A nanobody against a VRR-NUC domain protein

A surface that mixes charged and nonpolar groups poses a double problem: a binder must cover the oily parts without stranding any charge away from water or a partner. The site on this target, a VRR-NUC domain-containing protein from Bacillota, was such a surface, built from strands, helices and loops. No binding was measured here; all structures and outcomes were computed.

Target sequence: MLEKDIEQKLKVSLERMGCLVMKFVSPGNSGVPDRLVFIPGGRLLLVELKRPGKKLRPLQKVWKRKFEALGFMHFVVDCDEDILALTRVVQKIRGDNA

Starting nanobody sequence: EVQLAESGGGLVEPGGSLRLSCAASGRSFTIFLMGWGRQAPGKQRELVATIERGRYTDYVDSVKGRFTISRDNAKNTVYLQMNSLKPEDTAVYYCNAVATDDDGRIKESWGQGTQVTVSS

Predicted structure:
């Protein structure tokens, strides 16, 4: 499965739940997560998209730790199972039971 | 995998209080969501309370004002203070955690459960 396929599936799935999924670009800050996910109720989480089986690069791990230290949720998505798990997290944040 | 150890269940009279604790342990992980679900006999398991790493909390309506969830991020421990207990609160209470490992993979875990019995 190509990363583009995972990106589109994630976007469709989360938009159906009322989220905005936006590309995250920060000039001068290499390795920031690929996507910002804005969730109804005023919450935000960070997503790194990977081709199946690919791991976070060291700089991406640094950003993961920085965002987590501030209390933000950071997830890696590389397959359909990760997308499903993330939709369940979004349901819990919104107060919807799955 | 995150392992969850619940404690604090027991038998209590209506109007009484209990405090549940759940400690998370395991290999390197970051816990974003912790919470409590419960399952009464003959009913489906329901989430009762959740708390995010950023301290946002949510409760099912039936426990609002009576139950308080809190967490100690340094100890990876979540607590559920249950006050003004009613017979309807009788259930097995399960700790829940959503975490990521160092590679950012999502892991959801449930504990073994602790019995809470509110007898009239």
């Amino acid at each position: 499965m190509l990363e583009k396929d995972i990106e589109q599936k994630l976007k469709v799935s989360l938009e159906r739940m009322g989220c905005l999924v936006m590309k995250f670009v920060s000039p001068g800050n290499s390795g920031v997560p690929d996507r910002l996910v804005f969730i109804p109720g005023g919450r935000l989480l960070l997503v790194e998209l990977k081709r199946p089986g690919k791991k976070l690069r060291p700089l991406q791990k640094v950003w993961k730790r920085k965002f987590e230290a501030l209390g933000f949720m950071h997830f890696v998505v590389d397959c359909d199972e990760d997308i499903l798990a993330l939709t369940r997290v979004v349901q819990k944040i919104r107060g919807d039971n799955a | 995998e995150v392992q969850l150890a619940e404690s604090g269940g027991g038998l209590v009279e209506p109007g009484g209080s209990l405090r549940l604790s759940c400690a998370a342990s395991g290999r390197s992980f970051t816990i974003f969501l912790m919470g409590w679900g419960r399952q009464a006999p003959g009913k489906q398991r329901e989430l009762v309370a959740t708390i995010e790493r950023g301290r946002y909390t949510d409760y099912v309506d039936s426990v609002k004002g009576r139950f308080t969830i809190s967490r100690d991020n340094a100890k990876n421990t979540v607590y559920l203070q249950m006050n003004s207990l009613k017979p309807e609160d009788t259930a097995v209470y399960y700790c829940n955690a959503v975490a990521t490992d160092d590679d950012g993979r999502i892991k959801e875990s449930w504990g073994q459960g602790t019995q809470v019995t509110v007898s009239s």

Residues are numbered sequentially along each chain, without an antibody numbering scheme. A script chose the mutations, all in the nanobody, and each candidate was made from and compared with the baseline, the best design up to that point.

The first candidate combined E52D in CDR2 with T100H and E108K in CDR3. E52 and E108 had formed salt bridges with target R43 and K92, and T100 had rested on target F75. It was flagged for a large predicted loss of affinity. No reliable pose emerged. Placing a lysine opposite K92 plausibly caused repulsion, but the mutations were not tested separately.

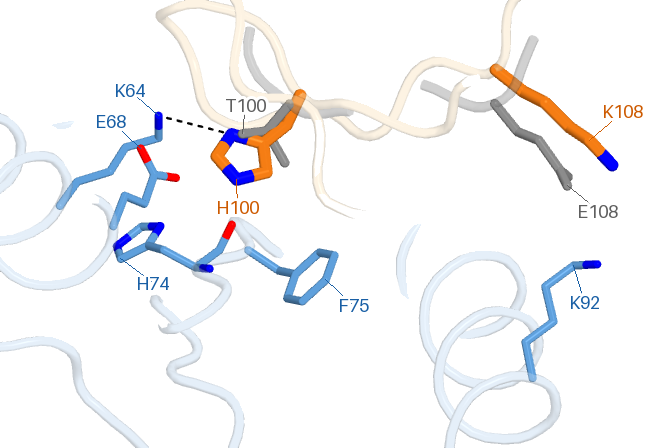
T100H and E108K near target K64, F75 and K92, with old side chains gray, new ones orange and target residues blue. In every panel, a dashed line is a polar contact in that particular model; the text goes by what most predictions agree on, which may be fewer bonds.

Next came T100S, D103L and R105V, all in CDR3. Besides the contact of T100 with target F75, these positions had supplied salt bridges from D103 to target K55 and K61 and from R105 to target D78 and D82. Predicted binding went down sharply. The complex could not be modelled with confidence, perhaps because both charged side chains had become hydrocarbons.

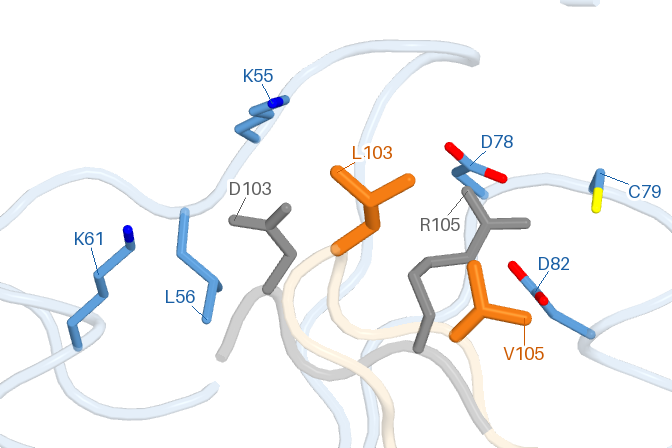
R105V and D103L laid onto the baseline pose, near target K55, K61, D78 and D82.

I106D altered a CDR3 residue nestled against target F75, A85 and L86. Computed affinity fell far below the baseline, and again there was no dependable pose. A carboxylate is costly to strip of water, and this nonpolar patch probably offered nothing in return.

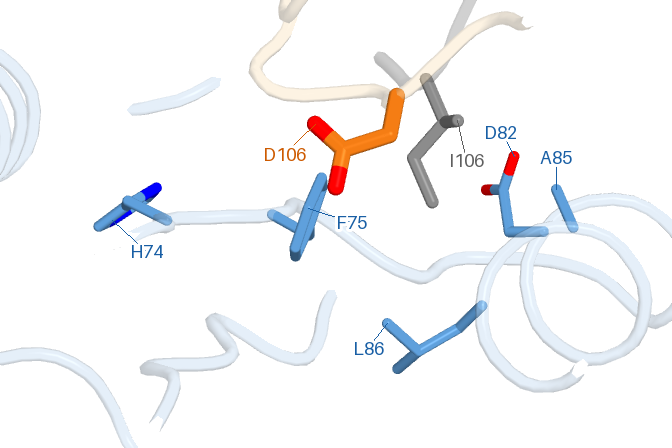
I106D laid onto the baseline pose, near target F75, A85 and L86.

G104L added a side chain where CDR3 made a backbone-to-backbone hydrogen bond with target V76. No real change in affinity was predicted. The leucine kept that bond and touched target L56, K64, H74, F75 and V76. Nanobody D103 and E108 gained polar contacts, while D101 lost its bond to target K64. There was evidently room for leucine, but the extra contacts brought no net benefit.

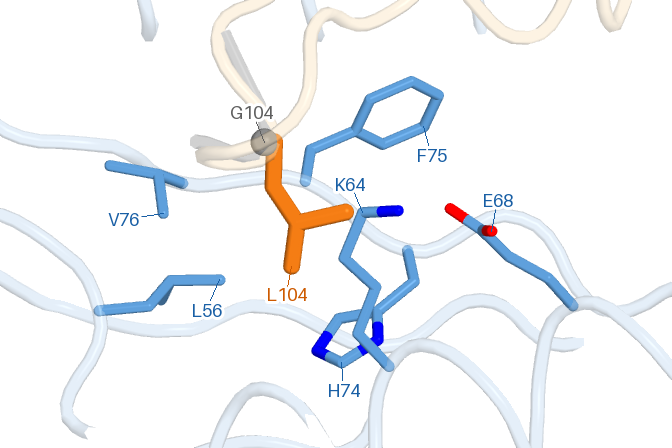
G104L among target L56, K64, H74, F75 and V76.

F32Y added a hydroxyl to a CDR1 ring that lay against target M73 and F75. Predicted binding rose greatly, and this became the baseline. The tyrosine kept both contacts, extended to target E68 and H74, and hydrogen-bonded to E68 and the H74 backbone. Nanobody T30 lost its own bond to E68, but L33 reached target M73, T100 bonded to target K64 and E108 paired with target R88. Tyrosine likely suited this spot by covering nonpolar surface while satisfying polar groups at its edge.

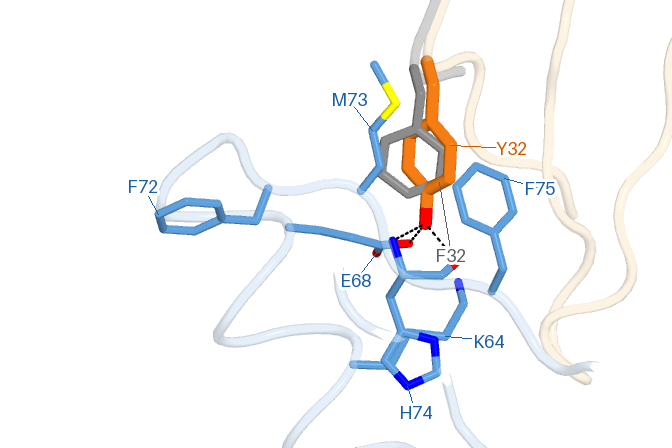
F32Y beside target E68, M73, H74 and F75.

T30S and L33I in CDR1 were then joined with Y56G in CDR2. T30 had touched target E68, L33 target M73 and K92, and Y56 target R43. Computed affinity stayed close to the baseline. Serine hydrogen-bonded to E68, isoleucine kept the leucine's partners, and glycine made no lasting contact; nanobody D103 also lost its bridge to target K55. The Y56 ring seemed dispensable, unless the other mutations masked its loss.

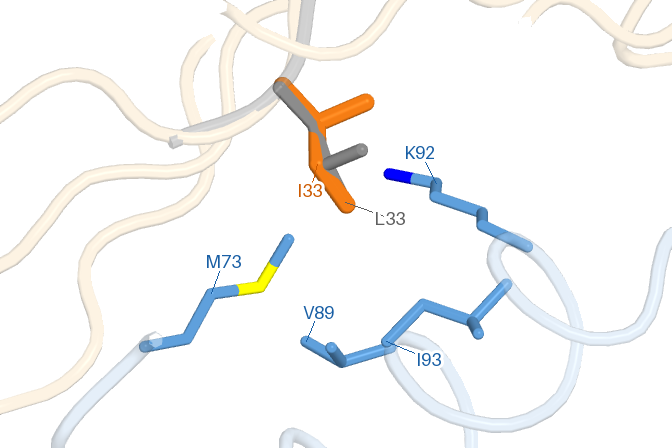
L33I near target M73, V89, K92 and I93.

R105K exchanged the cation that bridged target D78 and D82. The prediction was for essentially unchanged affinity. Lysine held both salt bridges and also touched target V76, suggesting that this acidic pair accepted either long, positive side chain.

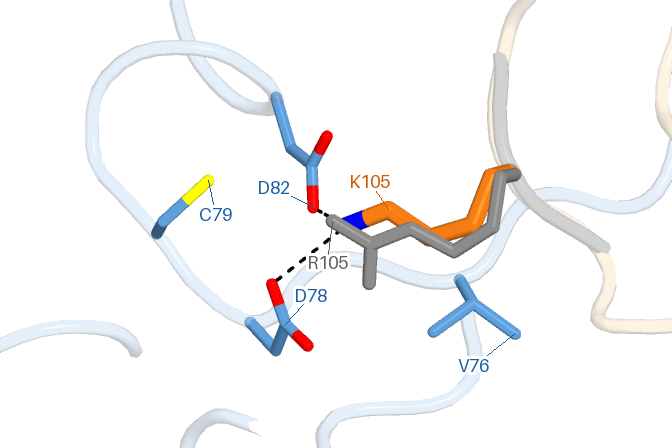
R105K with target V76, D78 and D82.

T30N changed the CDR1 residue leaning on target E68. Predicted binding stayed put. Asparagine kept the contact and added a hydrogen bond to E68, which may have been worth little more than the bonds to water it replaced.

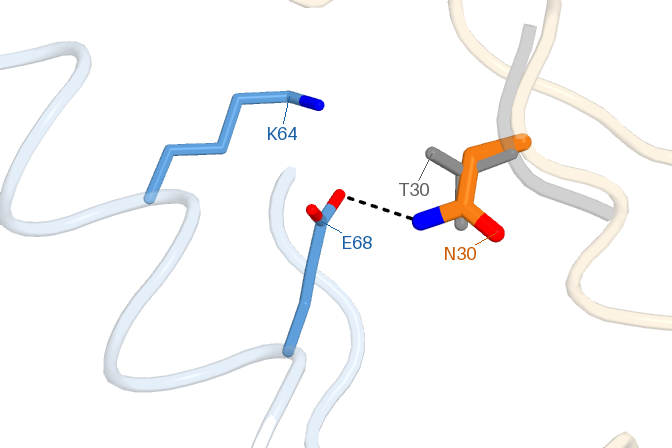
T30N near target K64 and E68.

G104Y put an aromatic ring on the residue whose backbone bonded to target V76. Computed affinity showed a steep decline from the baseline. The tyrosine touched target L56, K61 and K64, but the backbone bond was gone. Although nanobody Y32 gained a bond to target K64, T100 lost its hold on target K64 and F75, and T30 left target E68. Unlike leucine, the rigid ring apparently could not fit without displacing the loop.

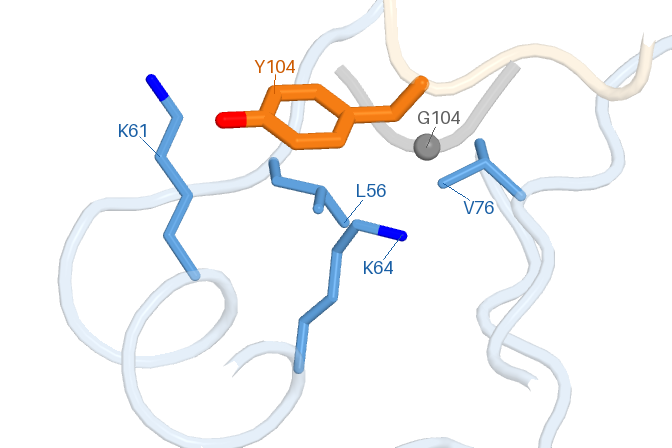
G104Y among target L56, K61, K64 and V76.

R105N placed a short, neutral amide where arginine had paired with target D78 and D82. It was flagged for a predicted loss of affinity. Asparagine found no stable partner, and the bridge from nanobody D103 to target K55 also disappeared. Set beside the lysine result, this implied a need for positive charge, reach or both.

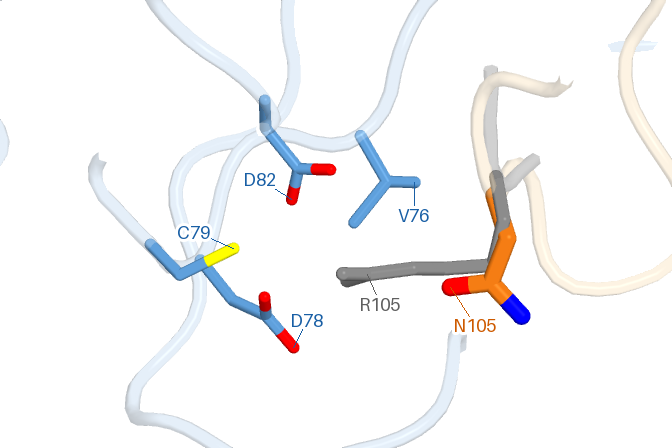
R105N with target V76, D78 and D82.

D58N neutralized a CDR2 carboxylate that sat close to the like charge of target D96. Predicted binding went up, and the mutation was carried forward. Asparagine hydrogen-bonded to the backbone of target K92 and I93, and nanobody T50 came into contact with K92. The amide probably both relieved repulsion and supplied a donor for backbone carbonyls, which aspartate lacks.

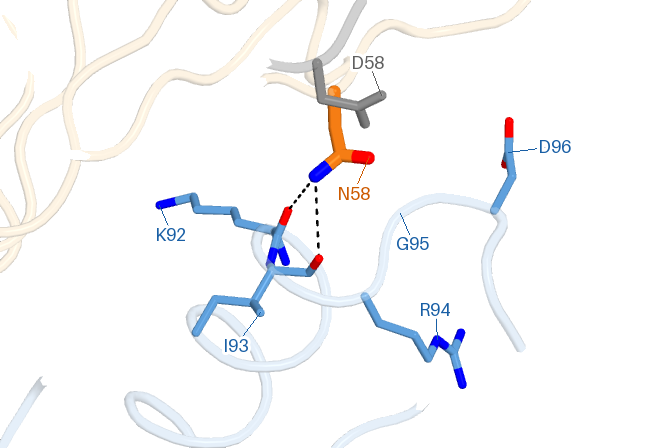
D58N near target K92, I93 and D96.

The following candidate carried L33I, R53N and R105K. L33 had lain against target M73 and K92, R53 in CDR2 had no persistent contact at this stage, and R105 had bridged target D78 and D82. Computed affinity improved, and all three entered the baseline. Isoleucine and lysine kept the same partners, and asparagine had none. Nanobody N58 lost its bond to target I93, while target D96 lost both an unfavorable neighbor, nanobody D61, and a salt bridge with nanobody K64. These contacts did not explain the gain, and no single mutation could be credited.

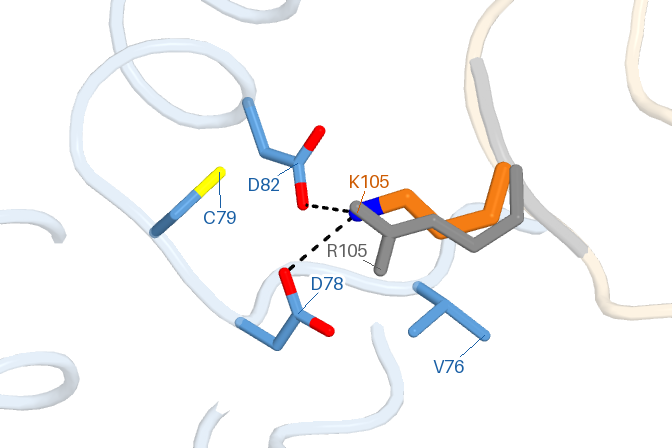
R105K beside target V76, D78 and D82.

Y32T, I33F and T50A were tried together. Y32 had spanned target E68 and M73 through F75, I33 had touched target M73 and K92, and T50 in CDR2 had touched K92. A large drop in affinity was predicted. Threonine reached only M73, phenylalanine added target I93 to the old partners, and alanine stayed on K92. Nanobody T30 lost target E68, and T100 its bond to target K64. Removal of the tyrosine's ring and hydrogen bonds was the likeliest cause, though it was not isolated.

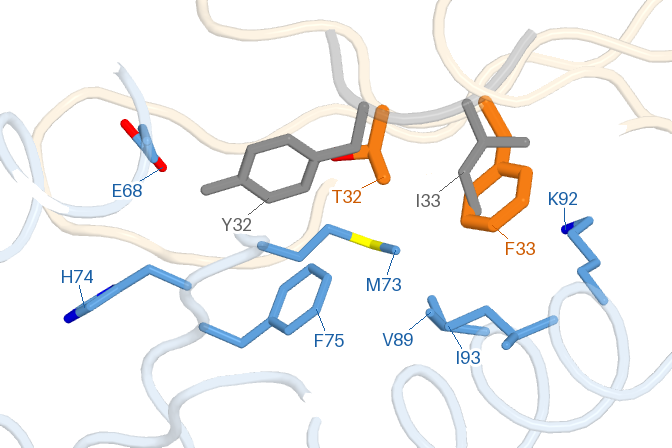
Y32T and I33F near target E68, M73, H74, F75, K92 and I93.

G104P again replaced the glycine hydrogen-bonded to the backbone of target V76. Predicted binding went down. Proline touched V76 without bonding to it, and nanobody D103 lost its bridge to target K61 and its packing against target K55. Proline has no backbone NH and restricts the chain, either of which could have broken the pairing. Of the replacements tried here, only leucine preserved that bond, and only leucine preserved predicted affinity.

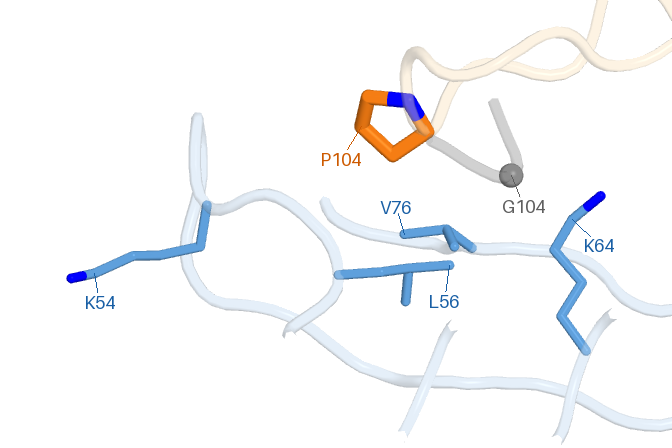
G104P near target L56, K64 and V76.

G54V and R55G, at CDR2 positions with no lasting target contact, were combined with D103E, where aspartate had bridged target K55 and K61. Computed affinity hardly departed from the baseline. Valine met target G71 and glycine remained free. Glutamate kept the K61 bridge and still lay along K55, but traded the K55 bridge for a hydrogen bond to the backbone of target L56, seemingly an even exchange.

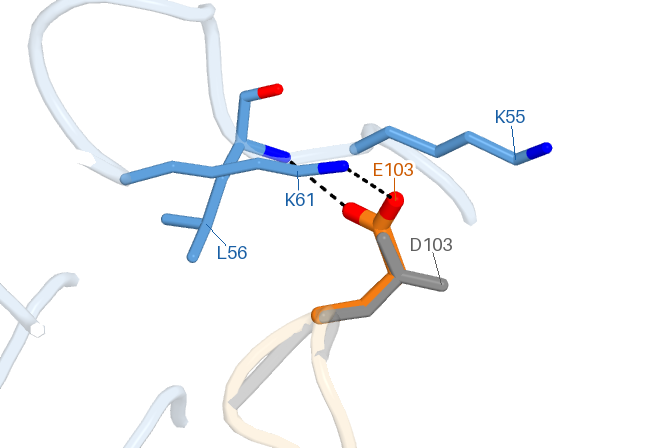
D103E with target K55, L56 and K61.

D103E was also tried alone, lengthening the acid between target K55 and K61. No appreciable shift in affinity was predicted. Glutamate made the same trade, and nanobody K105 added a contact with target V76. The flexible lysines could apparently accommodate an acid of either length.

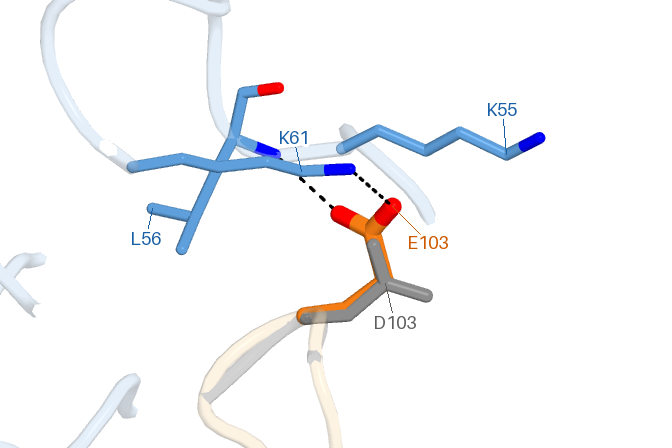
D103E as a single mutation, near target K55, L56 and K61.

Another candidate joined S28G in CDR1 with G54V and D103E. Neither S28 nor G54 had engaged the target steadily, whereas D103 had paired with target K55 and K61. Predicted binding stayed about level. Glycine made no firm contact, valine only grazed target G71, and glutamate behaved as before. Positions 28 and 54 were probably too peripheral for these changes to matter.

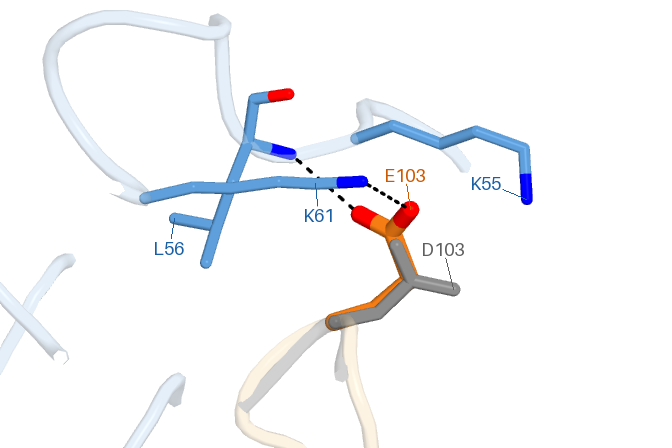
D103E beside target K55, L56 and K61.

The best design overall carried F32Y, L33I, R53N, D58N and R105K. Its interface was modelled with confidence, and its predicted binding was far better than that of the starting nanobody.

Final sequence: EVQLAESGGGLVEPGGSLRLSCAASGRSFTIYIMGWGRQAPGKQRELVATIENGRYTNYVDSVKGRFTISRDNAKNTVYLQMNSLKPEDTAVYYCNAVATDDDGKIKESWGQGTQVTVSS

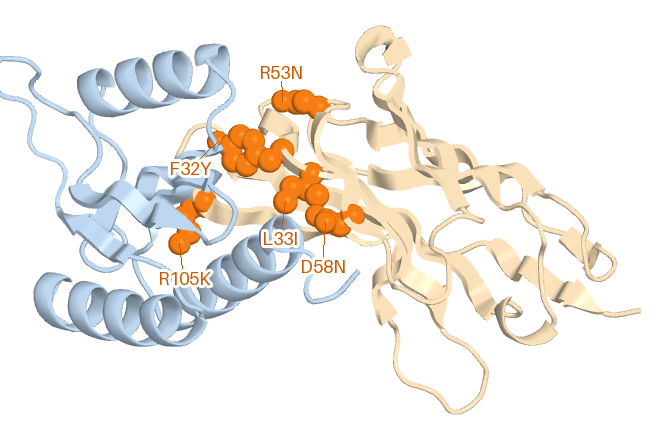
The final complex, with the target pale blue, the nanobody pale orange and side chains that differ from the start as orange spheres.

The predictions favored a binder that covered the target's nonpolar center and matched the polar groups around it. Tyrosine at nanobody position 32 served best, lying on target M73 and F75 while bonding to E68 and the H74 backbone. Position 106 suited a nonpolar side chain against target F75, A85 and L86, and position 104 a residue that kept the backbone bond to target V76, such as glycine or leucine. Target D78 and D82 favored arginine or lysine at 105, and the target backbone near D96 favored a neutral amide at 58. Acids at 52, 103 and 108 faced target R43, K55 and K61, and R88 and K92, respectively, although their charges were never removed singly.

The predictions argued against aspartate at 58 or 106, tyrosine or proline at 104, and a short, neutral residue at 105. Additional contacts counted for little in themselves: the single mutations that raised predicted affinity kept the ring or the size of the old side chain and improved its polar match to the target.